A phenylalanine juts from a helix of the target, a ChlI/MoxR AAA lid domain-containing protein from Verrucomicrobiales, within a hydrophobic patch bordered by charged residues. The binder is a nanobody. All structures and binding effects here are inferred by computation, not measured.

Target: MKTLIKEVANIRISDELRRYIVALSNATRSIEEVQLSASPRASLSLMKLSQALSLFEGRDFVTPETIQQVAPDVIAHRLVISPEAKFNGLTGRTIVETILEETPVPV

Starting nanobody: EVQLVESGGGLVQAGGSLRLSCVASGITFNMALVAWYRQPPGNERDWVATIIREKLFYADSVKGRFTVSRDNAKNTLYLQMNSLEPEDTATYYCWDFLNGIWGQGTLVTVSS

Folding the sequences together gives this model.
Amino acid sequence: MKTLIKEVANIRISDELRRYIVALSNATRSIEEVQLSASPRASLSLMKLSQALSLFEGRDFVTPETIQQVAPDVIAHRLVISPEAKFNGLTGRTIVETILEETPVPV
Amino acid sequence: EVQLVESGGGLVQAGGSLRLSCVASGITFNMALVAWYRQPPGNERDWVATIIREKLFYADSVKGRFTVSRDNAKNTLYLQMNSLEPEDTATYYCWDFLNGIWGQGTLVTVSS
Repeated sequence: MKTLIKEVANIRISDELRRYIVALSNATRSIEEVQLSASPRASLSLMKLSQALSLFEGRDFVTPETIQQVAPDVIAHRLVISPEAKFNGLTGRTIVETILEETPVPV
Repeated sequence: EVQLVESGGGLVQAGGSLRLSCVASGITFNMALVAWYRQPPGNERDWVATIIREKLFYADSVKGRFTVSRDNAKNTLYLQMNSLEPEDTATYYCWDFLNGIWGQGTLVTVSS
């Protein structure tokens, strides 16, 4: 394979999982400890990275587990967290882990 | 604006080793998926190795000889190349998938 860019786009992702990705990104908007939430670009990056990881692991489709694995790497650094939350030990990663636990996973 | 700069290339005898570096500069850099590619003389650019999060992936032709790694604090991607063969001669490029950015390349020449 000469370039992985073309093959990533061919990895299937269902409409339900696309909505799940958007829901994960949007959940950052309802968190009091988050001053600046993830942007729509975060949803696109999450989809692309999920497709890429699926490709490298030998699948031609995305699973909920793949999305959950990559979500912290994409979302956590895009959050601005209040000084009070930081003082209490919250990080972008812990917030994303909570979002993953609380957001319904499509079947 | 993000830029990628490769270094560490050069001339090396077969069986030797080189370590390539790729330094990212810019306002924001996401190292979630970064890769090395190479372009042999007269050929197309071929995939060499990828880091996705904590997982490492290698082209069959380099498995066991090359090791990819990164230092996120320094925004640097590394490629350790051991047991080099003349067929490894190429310009080596680093690539940031999420930003869609290629480096300018560093030439590796492996002599027999």

Numbering is sequential along each chain, not an antibody scheme. That phenylalanine is target Phe56, initially surrounded by binder Trp47, Thr50, Ile52 and Phe57. Each step mutates the incumbent, the best nanobody so far.

## Step 1: Positions 33, 52 and 57

With Leu33Tyr, Ile52His and Phe57Tyr, predicted affinity falls sharply. The original side chains cover target Leu49, Leu53, Phe56 and Glu57. Adding polar groups to this largely greasy surface may be costly, but the variant has no reliable pose to inspect.

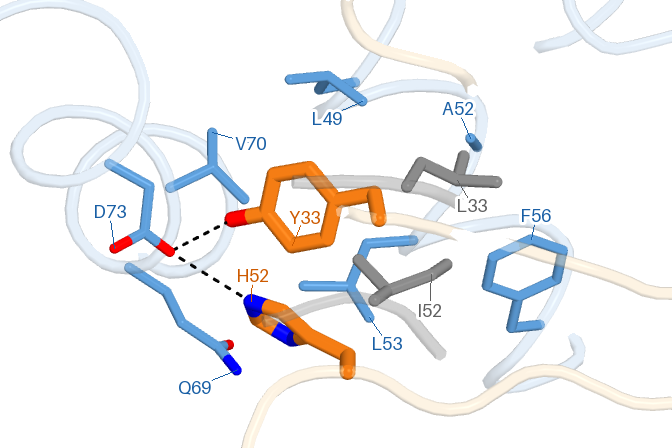
Leu33Tyr and Ile52His, old side chains gray and new orange, with target residues including Leu49 and Phe56 in blue. In every panel, a dashed line is a polar contact in that particular model; the text follows the consensus of the predictions, so the two can differ.

## Step 2: Positions 57, 97 and 98

Phe57Thr, Phe97Val and Leu98Val are computed to be strongly unfavorable together. The model cannot place this binder confidently. Smaller side chains plausibly give up packing around target Phe56 and, in CDR3, against target Val8, Ser45, Lys48 and Ala52.

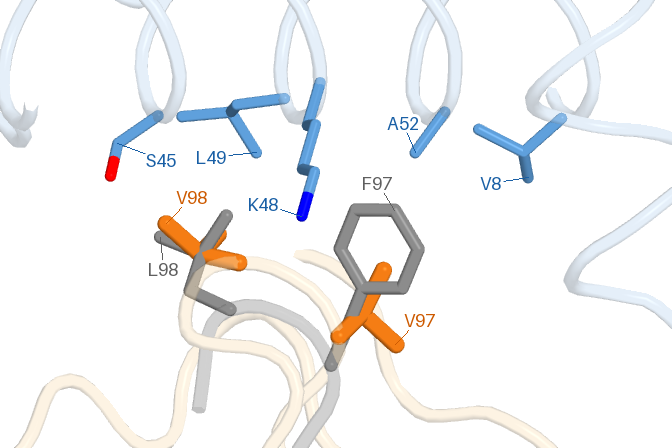
Phe97Val and Leu98Val near target Val8, Ser45 and Lys48.

## Step 3: Position 98

Leu98Lys alone makes the nanobody much less likely to bind, by the model. The leucine rests on target Ser45, while the lysine variant finds no convincing pose. A positive charge near target Lys48 and Arg78 is a likely problem.

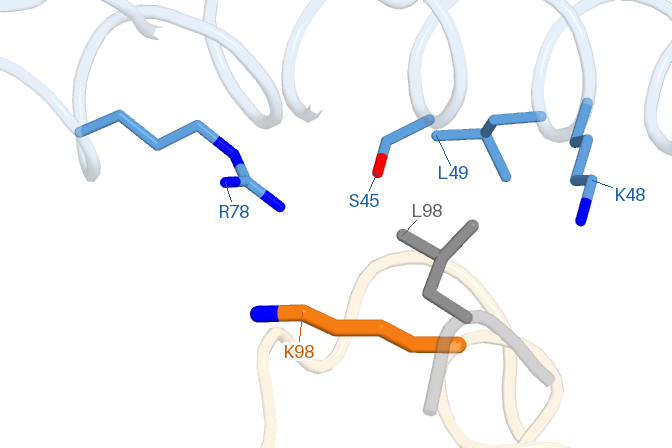
Leu98Lys among target Ser45, Lys48, Leu49 and Arg78.

## Step 4: Positions 57, 97 and 98 revisited

The predicted effect of Phe57Leu, Phe97Tyr and Leu98Val is negative. The tyrosine hydrogen-bonds to the backbone of target Lys48 but loses Val8, and the valine meets target Leu49 instead of Ser45. Binder Leu57 keeps only target Phe56, which binder Trp47 no longer touches. Lost packing seems to outweigh the new bond.

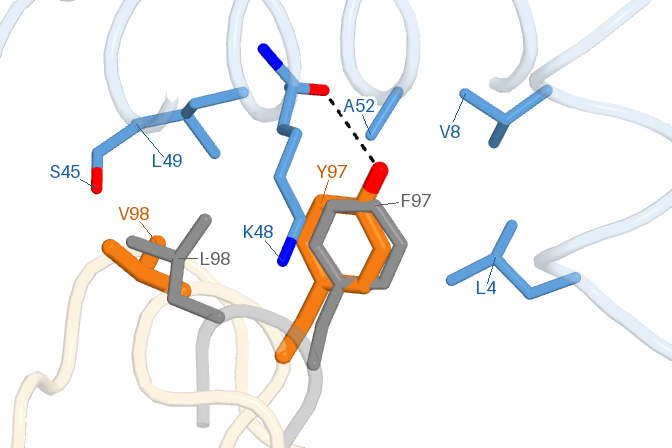
Phe97Tyr and Leu98Val beside target Val8, Lys48 and Leu49.

## Step 5: Positions 30, 97 and 98

Asn30Arg, Phe97Gly and Leu98Met leave predicted affinity about unchanged, so the starting design stays. Glycine surrenders the ring's packing, but the arginine reaches target His77, the methionine spans target Ser45 and Leu49, and binder Leu33 and Ile52 pick up target Ala52. These gains may offset the loss.

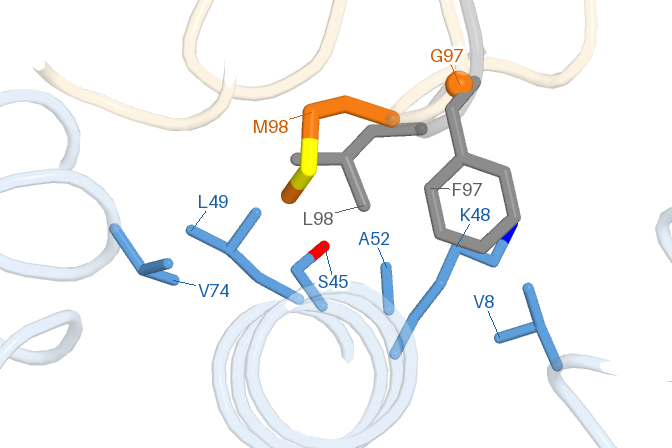
Leu98Met and Phe97Gly around target Ser45, Lys48 and Leu49.

## Step 6: Positions 32, 52 and 97

Carrying Ala32Ser, Ile52Val and Phe97Leu, the nanobody is predicted to bind much more weakly. The valine retains target Leu53 and Phe56, but the serine lets go of target Leu49 and the leucine only grazes target Ala52. This time nothing evidently compensates for the missing ring.

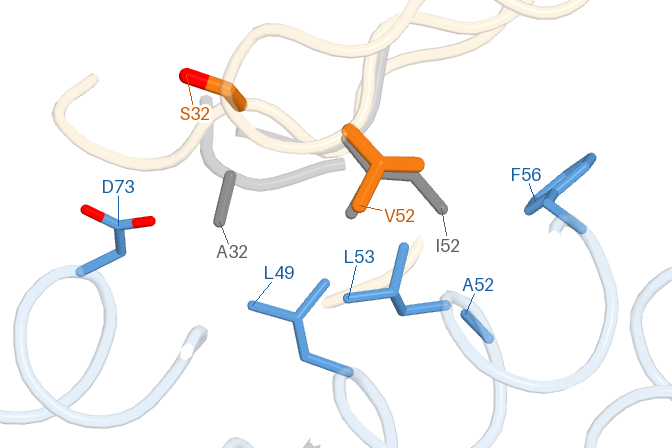
Ile52Val and Ala32Ser near target Leu49, Leu53 and Phe56.

## Step 7: Positions 30, 50 and 97

With Asn30Asp, Thr50Tyr and Phe97Trp, predicted affinity rises, and all three enter the incumbent. The aspartate forms a salt bridge with target Arg78, the tyrosine adds target Leu4 to Phe56, and the tryptophan lies against target Ile5, Val8 and Lys48. Larger rings may fill this hydrophobic surface better, though no mutation's share is isolated.

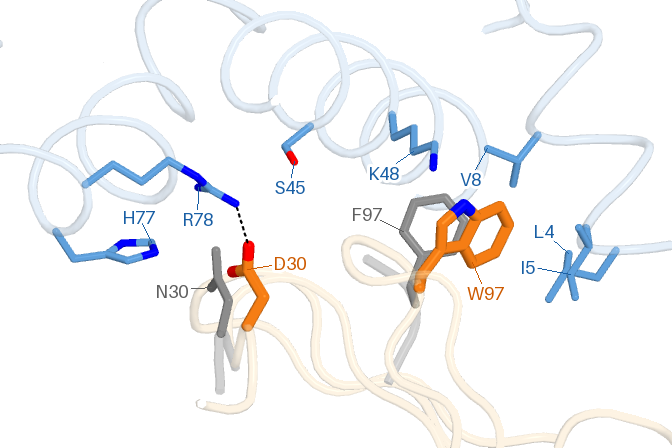
Phe97Trp and Asn30Asp with target Ile5, Val8 and Arg78.

## Step 8: Positions 50, 52 and 99

Tyr50Thr, Ile52Tyr and Asn99Glu are computed to be favorable and are carried forward, restoring the original threonine.

The isoleucine offers only packing, on target Ala52, Leu53 and Phe56. Tyrosine reaches from target Leu53 to Val70 and hydrogen-bonds to Asp73 and the Gln69 backbone, a plausible fit for this partly polar surface. Binder Glu99 pairs with target Arg41 and Arg78.

The pose also shifts: binder Trp97 gains target Ala52 and Phe56, while binder Arg53 loses its packing. The credit cannot be divided.

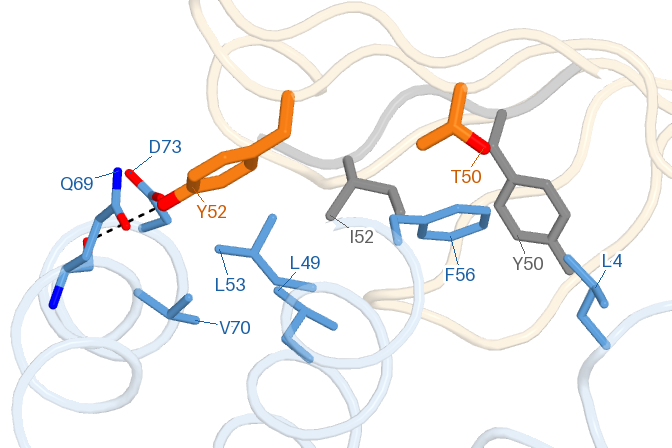
Ile52Tyr and Tyr50Thr near target Phe56, Gln69 and Asp73.

## Step 9: Positions 53, 98 and 99

After Arg53Val, Leu98Ile and Glu99Phe, predicted affinity falls. Binder position 53 loses its salt bridge to target Asp73, position 99 loses those to target Arg41 and Arg78, and position 98 trades target Val74 for Leu49. Hydrophobic groups appear to be poor partners for the charged border.

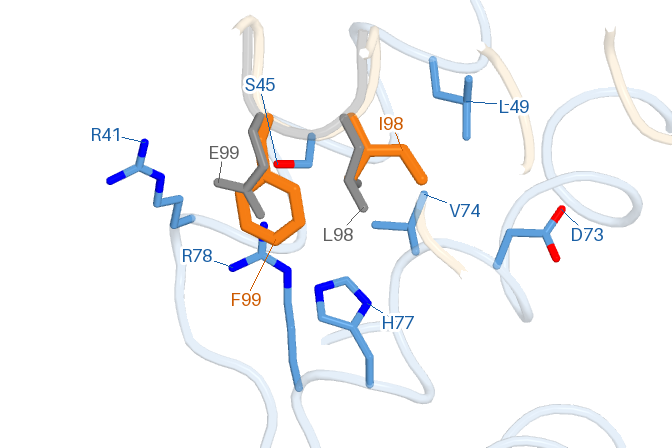
Leu98Ile and Glu99Phe among target Arg41, Leu49, Val74 and Arg78.

## Step 10: Positions 30, 52 and 97

Asp30Glu, Tyr52Thr and Trp97Lys have a strongly negative predicted effect. No dependable pose emerges. Threonine is probably too short to keep the tyrosine's hydrogen bonds, and lysine would bring charge to target Ile5, Val8 and Phe56.

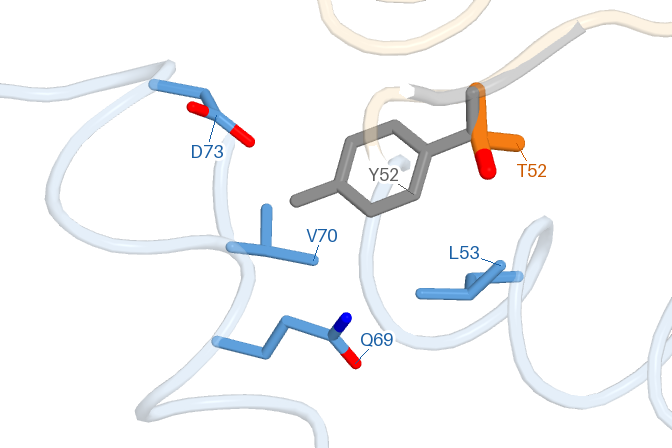
Tyr52Thr, laid onto the incumbent's pose, near target Gln69 and Asp73.

## Step 11: Position 52

With Tyr52Arg alone, the nanobody is predicted to bind more weakly. Arginine keeps the backbone bond to target Gln69 and forms a salt bridge with Asp73, yet packs only against Leu53. Binder Arg53 also loses its backbone bond, and binder Phe57 leaves target Glu57. Charge pairing apparently cannot replace the ring's fit.

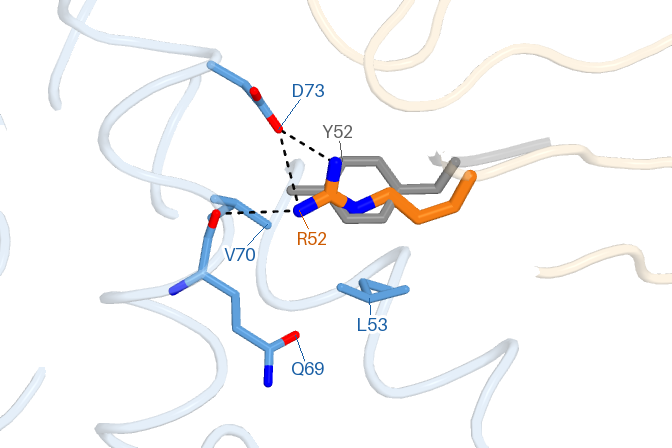
Tyr52Arg beside target Leu53, Gln69, Val70 and Asp73.

## Step 12: Positions 33, 50 and 53

Leu33Pro, Thr50Tyr and Arg53Tyr make binding far less likely, by the model. Without a trustworthy pose, the cause is uncertain. Binder Tyr50 featured in an earlier incumbent, so suspicion leans toward proline distorting CDR1 or the removal of a charged partner for target Asp73.

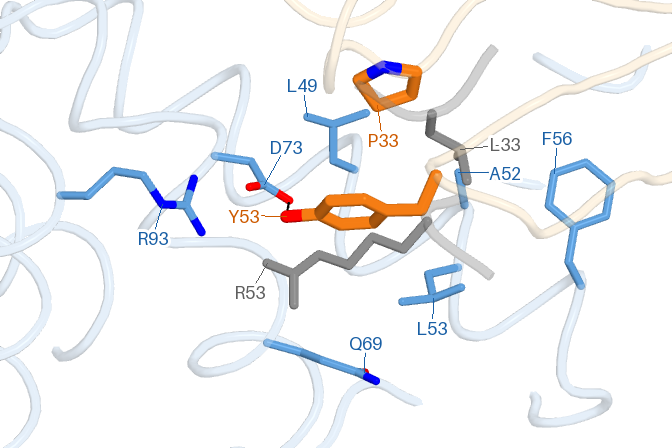
Arg53Tyr and Leu33Pro near target Leu49, Phe56 and Asp73.

## Step 13: Positions 28, 52 and 99

Thr28Ser, Tyr52Glu and Glu99Asp are computed to be highly unfavorable. Binder Glu52 sits close to target Asp73, where repulsion is likely, and the shorter binder Asp99 loses the salt bridges to target Arg41 and Arg78. Position 28 makes no lasting contact either way.

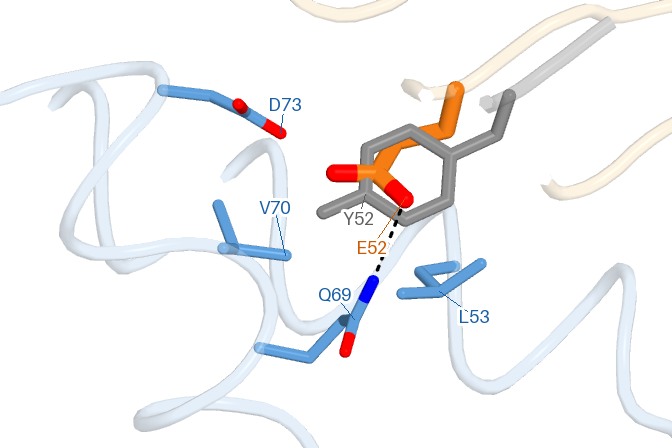
Tyr52Glu with target Leu53, Gln69 and Asp73.

## Step 14: Position 30

With Asp30Arg, the nanobody is predicted to bind more tightly and becomes the incumbent. By now the aspartate no longer pairs with target Arg78 and merely brushes His77. Arginine lies against that histidine, suggesting that its long reach is what helps.

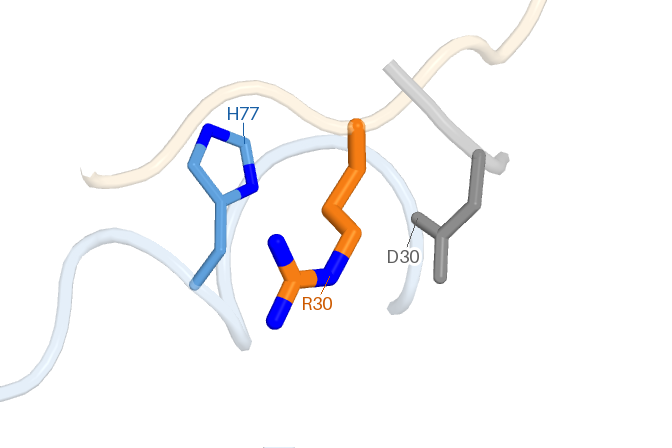
Asp30Arg beside target His77.

## Step 15: Positions 30, 57 and 97

The predicted effect of Arg30Asn, Phe57Tyr and Trp97Met is negative. The asparagine scarcely reaches target His77. The tyrosine gains a hydrogen bond to target Glu57 but loses Leu53, and the methionine exchanges target Ile5, Val8 and Phe56 for Lys48 and Leu49. Again, a new bond seems not to repay lost packing.

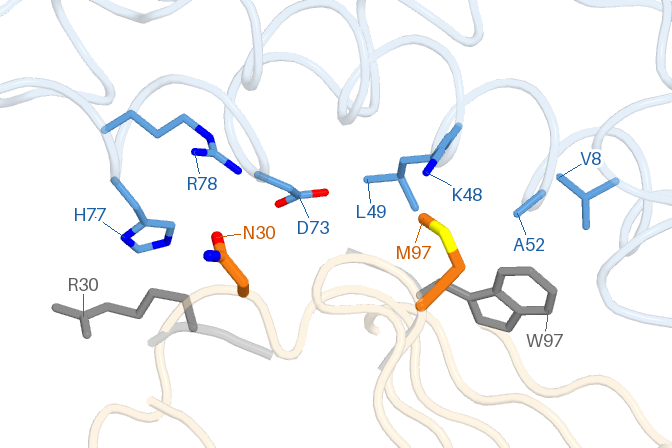
Trp97Met and Arg30Asn near target Val8, Lys48 and His77.

## Step 16: Positions 30, 50 and 52

With Arg30Gly, Thr50Ile and Tyr52Arg, predicted affinity falls steeply. The model settles on no clear pose. Tyr52Arg is already computed to be unfavorable, and glycine has no side chain for target His77. The isoleucine's effect beside target Phe56 is unknown.

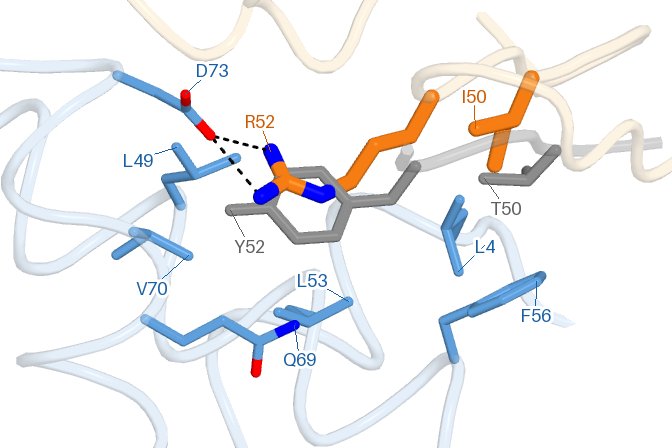
Tyr52Arg and Thr50Ile among target Phe56, Gln69 and Asp73.

## The resulting design

The best design comes from step 14. It carries Asn30Arg, Ile52Tyr, Phe97Trp and Asn99Glu, and is predicted to bind much more tightly than the start, through a confidently modelled interface.

Final nanobody: EVQLVESGGGLVQAGGSLRLSCVASGITFRMALVAWYRQPPGNERDWVATIYREKLFYADSVKGRFTVSRDNAKNTLYLQMNSLEPEDTATYYCWDWLEGIWGQGTLVTVSS

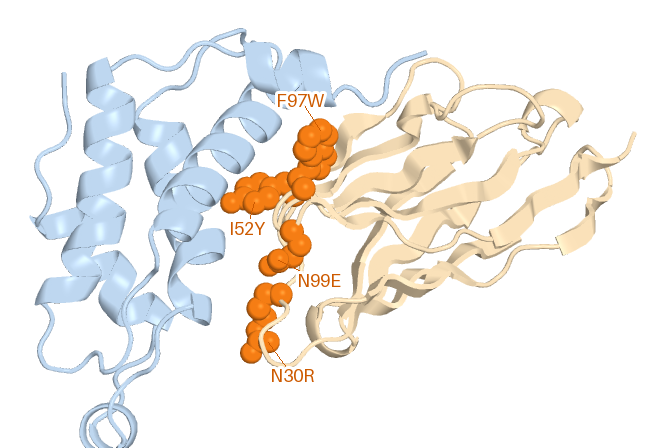
The whole final complex, target pale blue and binder pale orange, with side chains that differ from the start as orange spheres.

The predictions favor hydrophobic cover over the middle of the site. Binder Trp47, Thr50, Phe57 and Trp97 surround target Phe56, with Trp97 also reaching target Ile5 and Val8. Binder Leu33 covers target Leu49, and binder Leu98 meets target Val74.

At the border, they favor side chains with reach and matching polarity: binder Tyr52 for packing and hydrogen bonds at target Gln69 and Asp73, and binder Arg30 against target His77. Binder Arg53, Lys55 and Glu99 pair with target Asp73, Glu57 and Arg78, respectively.

The clearest things to avoid, each tested alone, are lysine at binder position 98 and arginine in place of Tyr52. Combined mutations also argue, less firmly, against an acid at 52, removing the border salt bridges, and shrinking the rings at 57 or 97 without adding packing elsewhere.